The target was a translational machinery protein from Burkholderiales.

Target sequence: MLSNHVVAWIDHAQAHVIHFNPEAAETEVIKTHSSHPHNKSNANTAESTHYFNAVASALDGAREILLVGPGLEKQAFMKHLEQHHHGVAKCVMGVETVDHPTDGQLLKYARKYFLKVDQML

Starting nanobody, numbered sequentially along its chain: QWQLVESGGGLVQAGGSLRLSCTASGFPFENKLMGWYRQTAGNEREWVAFINAGDYTKYADSVKGRFTISRDNAKNTVYLQMNSLKPEDTAVYYCAALATIERPRGGYWGQGTPVTVSS

The two are predicted to dock like this:
Amino acid sequence: MLSNHVVAWIDHAQAHVIHFNPEAAETEVIKTHSSHPHNKSNANTAESTHYFNAVASALDGAREILLVGPGLEKQAFMKHLEQHHHGVAKCVMGVETVDHPTDGQLLKYARKYFLKVDQML
Amino acid sequence: QWQLVESGGGLVQAGGSLRLSCTASGFPFENKLMGWYRQTAGNEREWVAFINAGDYTKYADSVKGRFTISRDNAKNTVYLQMNSLKPEDTAVYYCAALATIERPRGGYWGQGTPVTVSS
């Protein structure tokens, strides 16, 4: 129950979700259970969908979300949200490339990002 | 380099409509928070509308119900449909993309398109 702001860093194996406000932050890590994480055809596994649904559940209720990651998974996840989690998708402010940060680096990046959003509005 | 080019401004009578376009190049458009701003002489730029990566939109109170922001990712273009225009809407309209921390100030705005709404 920390804030309206969330950043999610996601790759093919795990996601780091940080809920934060000016005073505090809380991190949740979601890991895939899939043995076939890269199968992107019509034969996509239930495990890949389960992973994305779990990440989406960690984002539910957030008002402003930043999605980041080093590779293609952030776009695949965004498409999953658009198709299956419309309430979450409409809260995604942007999708940015961020290579393997520590949780502290990720939080610092997200705080700066949302300051820029506030400056636009 | 990132470029934003606005078009579609002009002179229109009160009650009329205009559609502004903003075409982007040099960056991954579909994942960016995009917005419209406007500026009258002697005043700071005023936020008008934005559209986020998930196509959610938000509007300034002064334009709600009259203006609609939308995007076409295939054309790298964001639009502002302006209906029921009032003389108070007269301004130079600017398109903006949310700046990453690497971009210097002023580099994420177009050059503007003037809109004049006559009585």

All structures and binding outcomes described here were computed, and none was measured.

The first mutant, P104E in the binder's CDR3, was predicted to be beneficial. Proline had made no consistent contact, and glutamate only grazed target K116, while binder A53 gained contact with target V92 and binder T100 with target E96. A negative charge may have suited the nearby lysines, or removing proline may have let the loop settle differently. The change was kept.

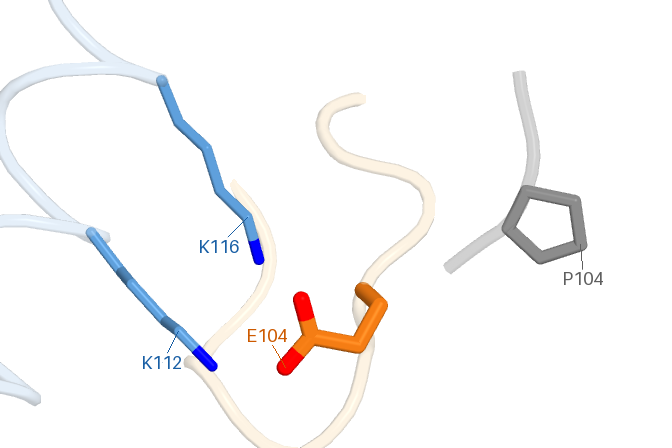
P104E near target K112 and K116, with the old binder overlaid on the new pose, the old side chain gray, the new one orange and target residues blue. These views use one predicted model apiece and draw its polar contacts as dashes; the text follows the consensus of the predictions, so the two can differ.

G54K, in CDR2, was predicted to be severely damaging relative to the best design so far. Glycine had formed a backbone-to-backbone hydrogen bond with target V92, whereas the lysine mutant could not be placed reliably on the target. Such a close approach probably depended on glycine's small size or its unusual range of backbone angles.

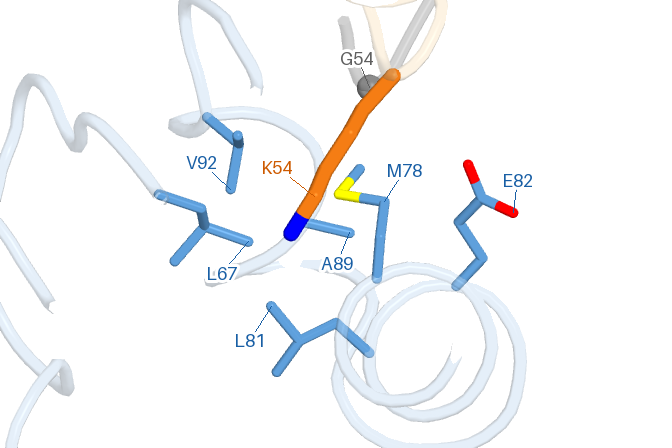
G54K, overlaid on the earlier pose, near target M78, E82, A89 and V92.

Next door, A53G was predicted to be strongly deleterious. Alanine had hydrogen-bonded through its backbone to the backbones of target V92 and M93 and rested against V92 and G94. With glycine, no dependable binding mode emerged. Glycine can make the same hydrogen bonds, so the loss probably reflected the missing methyl group or a more flexible loop.

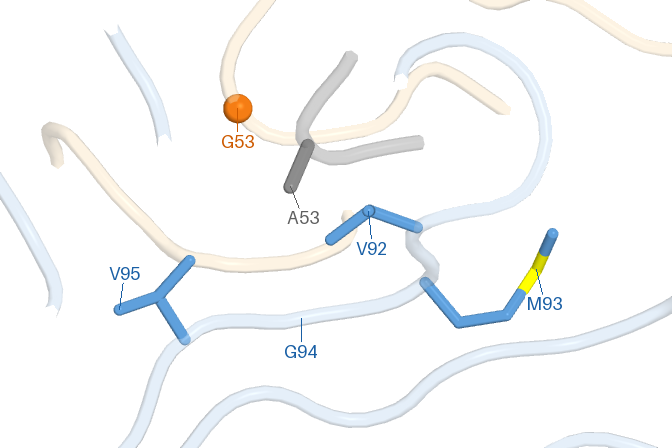
A53G beside target V92, M93, G94 and V95.

In CDR1, E30W was predicted to be highly damaging. Glutamate had only brushed target Q75, yet the tryptophan mutant had no convincing placement. So light a contact did not explain so large a loss, although the bulky ring may have disturbed the loop.

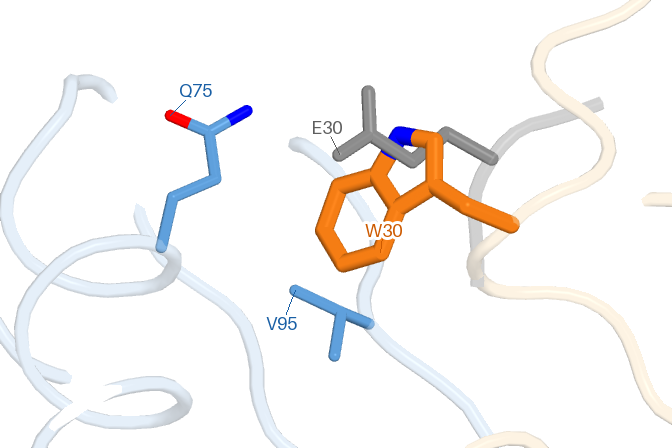
E30W near target Q75 and V95.

L33E, also in CDR1, was predicted to be severely deleterious. Leucine had nestled against target M93, V117 and M120, and with glutamate the arrangement of the complex became uncertain. The likely cost was burying a charge in a nonpolar patch with no partner to compensate for lost water.

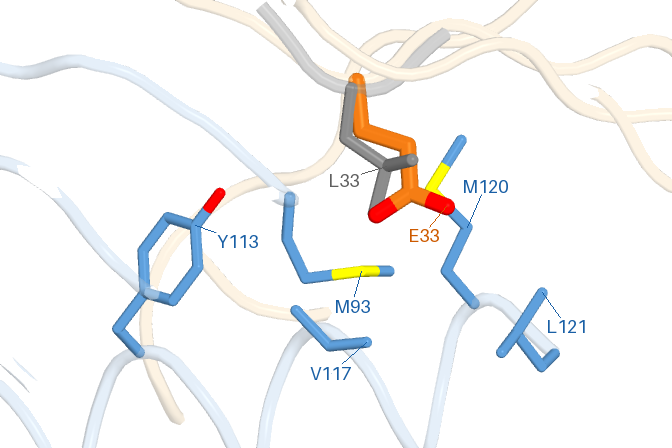
L33E, overlaid on the earlier pose, among target M93, V117 and M120.

Back in CDR2, A53L was predicted to be very damaging. Alanine's backbone pairing with target V92 and M93 gave way to a complex that could not be modelled with confidence. Together with A53G, this suggested a narrow size preference: a methyl group fitted, whereas a larger side chain may have held the backbones apart. The best design so far still carried only P104E.

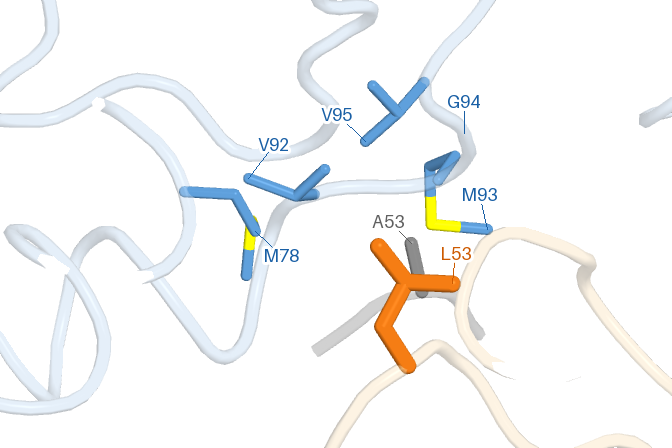
A53L near target M78, V92, M93 and G94.

The CDR3 change R105P was predicted to be highly advantageous. Arginine had found no lasting partner, but proline lay against Y109, K112 and Y113 on a target helix. Binder K32 gained a hydrogen bond to the backbone of target V95, and binder T100 gained hydrogen bonds to target E96, although binder I101 lost its contact with target K112. The compact nonpolar ring probably suited the two tyrosines and may also have steadied the loop. R105P was carried forward with P104E.

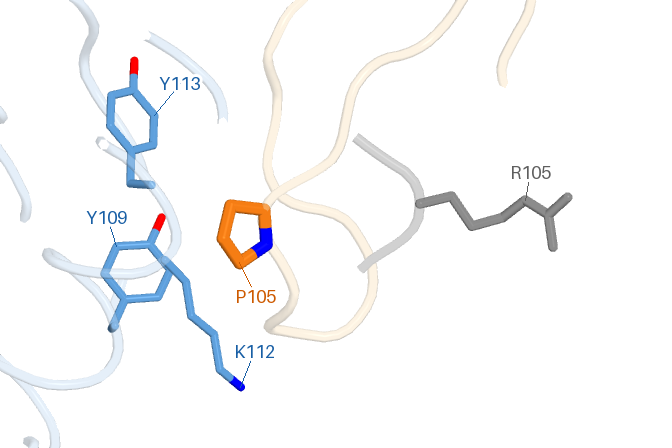
R105P, with the old binder overlaid on the new pose, beside target Y109, K112 and Y113.

N31D, in CDR1, was predicted to be neutral. Both residues touched target V95 and formed a backbone-to-backbone hydrogen bond with it. That bond did not involve the side-chain amide, which may explain why the similarly shaped aspartate served equally well. Asparagine stayed.

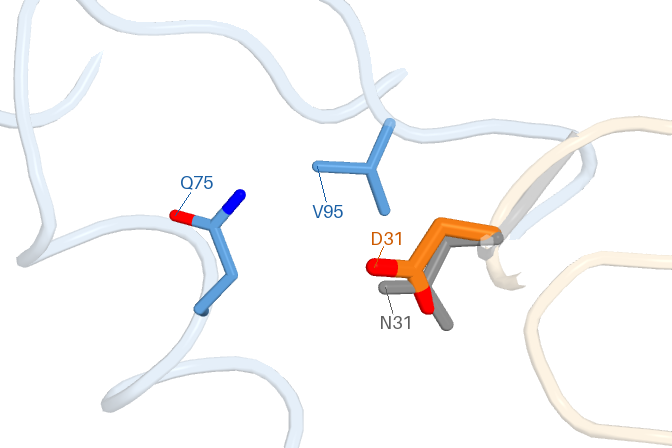
N31D near target Q75 and V95.

Further along CDR3, G107I was predicted to be beneficial. Where glycine had made no persistent contact, isoleucine reached target K116, Q119 and M120. Binder P105 also picked up target K116, while binder R103 met target P101 and hydrogen-bonded to target Q105. The branched side chain plausibly extended the nonpolar interface along the helix, covering the methionine and the carbon-rich stems of its polar neighbors. G107I joined the two earlier changes.

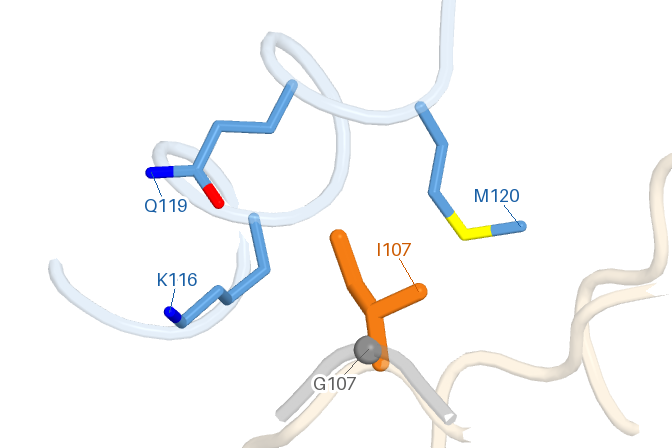
G107I beside target K116, Q119 and M120.

Shortening a CDR3 side chain with L98V was predicted to be tolerated. Valine kept leucine's contacts with target Y113, K116, V117 and M120, suggesting that either nonpolar residue could cover this patch. The contacts just gained by binder R103 and P105 disappeared without an evident penalty, so they may have contributed little. Leucine was retained.

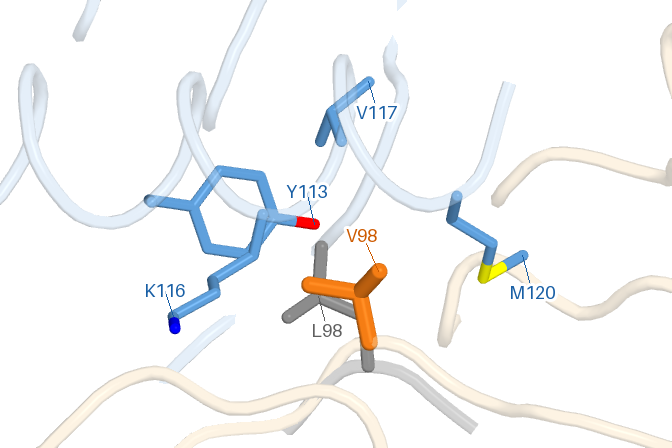
L98V among target Y113, K116, V117 and M120.

The CDR1 mutant L33F was predicted to be neutral and was not adopted. Like leucine, phenylalanine sat against target M93, V117 and M120. Set beside L33E, this implied that nonpolar character mattered more here than exact shape.

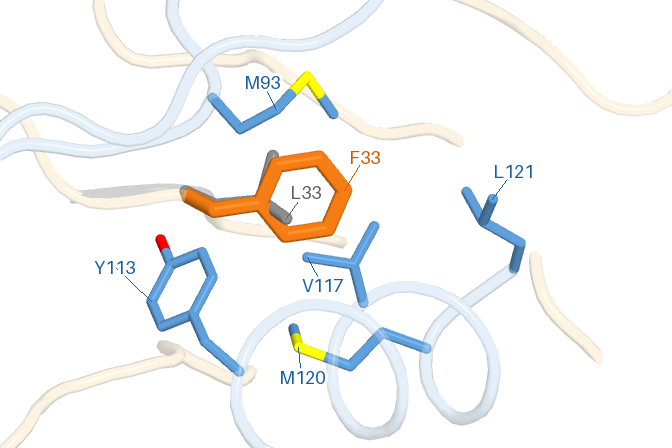
L33F among target M93, V117 and M120.

P105W, in CDR3, was predicted to be strongly deleterious. Tryptophan kept proline's contacts with target Y109, K112, Y113 and K116, reached target E96 and hydrogen-bonded to the backbone of Y109. However, binder K32 lost its hydrogen bond to target V95, and binder T100 lost its backbone hydrogen bond and packing with E96. The large ring apparently made its own contacts at the expense of more useful ones nearby.

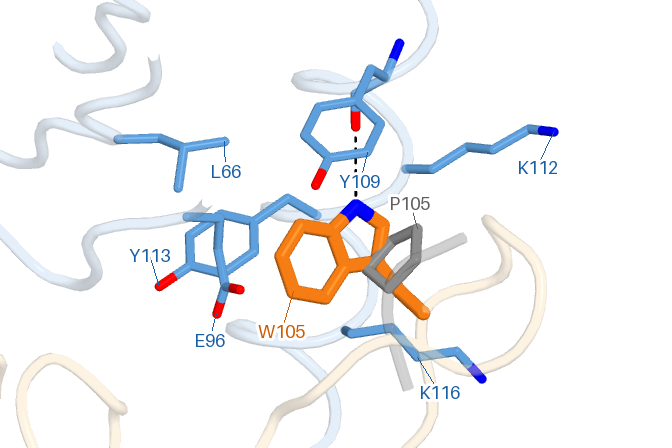
P105W near target E96, Y109, K112, Y113 and K116.

At the same position, P105V was predicted to be tolerated. Valine still met target Y109, Y113 and K116, though not K112. Binder T100 lost its packing with target E96 and Y109, as did binder R103 with target P101. Since valine matched proline, while arginine and tryptophan fared far worse, compact nonpolar shape seemed more important than proline's rigidity. Proline remained in place.

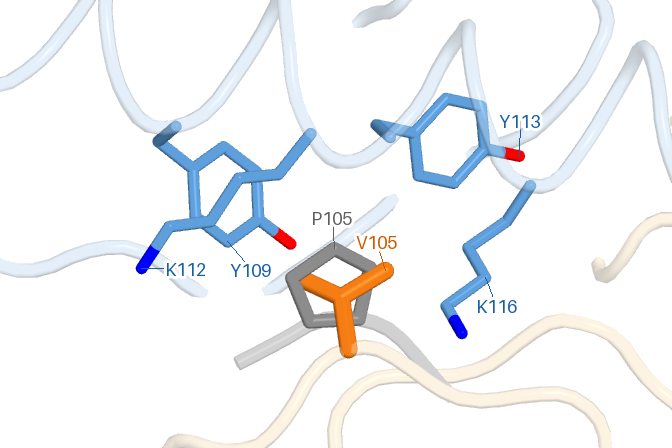
P105V beside target Y109, K112, Y113 and K116.

A97W, at the base of CDR3, was predicted to be neutral. Alanine and tryptophan both merely skimmed target M120, so the extra bulk appeared to add no useful surface. Binder R103 lost its contacts with target P101 and Q105, and binder P105 no longer reached target K116. The change was not kept.

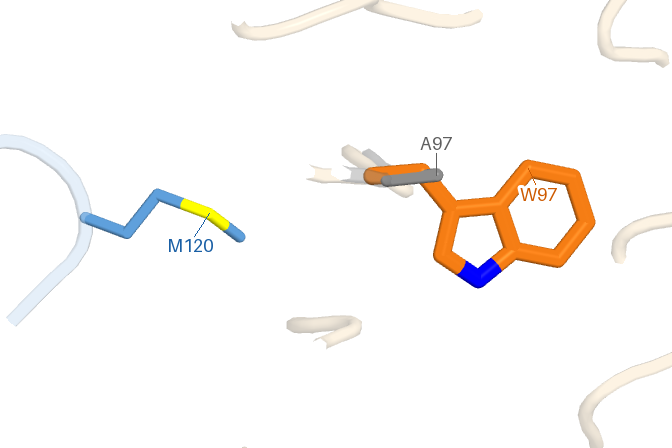
A97W near target M120.

Removing a methyl group in CDR3 with T100S was predicted to be tolerated. Serine preserved threonine's backbone hydrogen bond and packing with target E96, as well as its hydrogen bond to target Y109. Packing against Y109 was lost, along with the same binder R103 and P105 contacts as in A97W. The hydrogen bonds probably mattered more than the methyl group, but with no gain, threonine stayed.

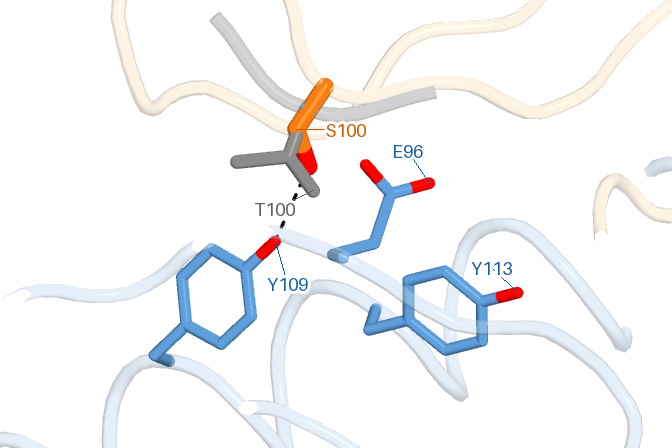
T100S near target E96, Y109 and Y113.

In CDR2, F50V was predicted to be neutral. Both side chains leaned on target L121, suggesting that this contact did not require an aromatic ring. The best design so far was unchanged.

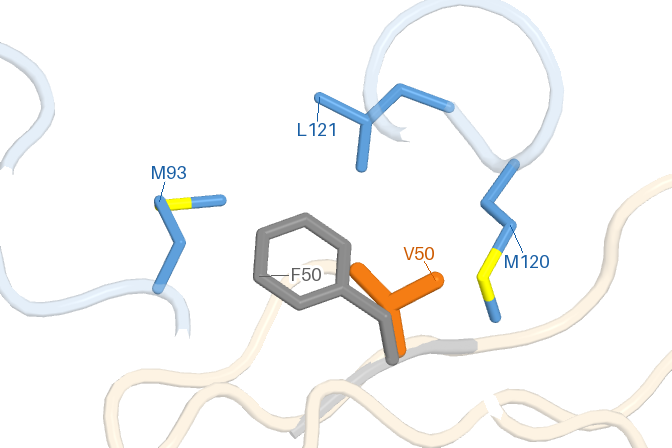
F50V near target M93, M120 and L121.

The best design overall was P104E/R105P/G107I. Together, these changes were predicted to be highly advantageous over the starting nanobody, and the interface was modelled with confidence.

Final sequence: QWQLVESGGGLVQAGGSLRLSCTASGFPFENKLMGWYRQTAGNEREWVAFINAGDYTKYADSVKGRFTISRDNAKNTVYLQMNSLKPEDTAVYYCAALATIEREPGIYWGQGTPVTVSS

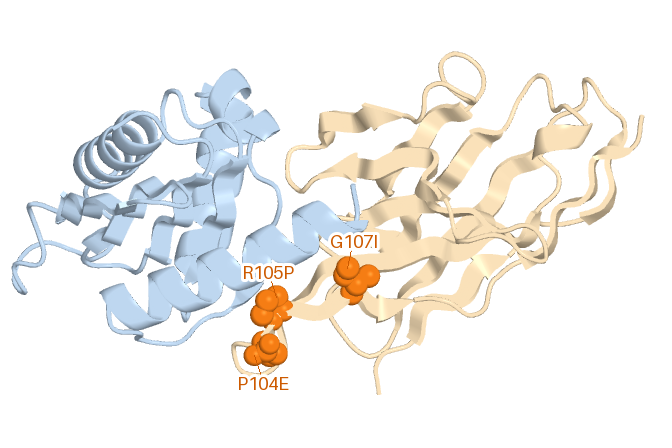
The whole final complex, with the target pale blue, the binder pale orange and the side chains of P104E/R105P/G107I as orange spheres.

Against this target, the predictions favored a binder that combined backbone pairing with nonpolar packing. Binder N31, N52, A53 and G54 hydrogen-bonded to the target backbone between K90 and V95, with alanine preferred at 53 and glycine at 54. The target helix from Y109 to M120 was best covered by nonpolar binder side chains: leucine or phenylalanine at 33, leucine or valine at 98, a compact proline or valine at 105, and isoleucine at 107. Phenylalanine or valine at binder position 50 served for target L121.

Polar contacts completed the modelled interface. Binder K32, R103 and E104 formed salt bridges with target E96, D99 and K112, respectively, and either threonine or serine suited binder position 100. The predictions argued against a negative charge at binder position 33, shrinking or enlarging A53, a long side chain at 54, and tryptophan at 30 or 105, even where the added bulk made new contacts.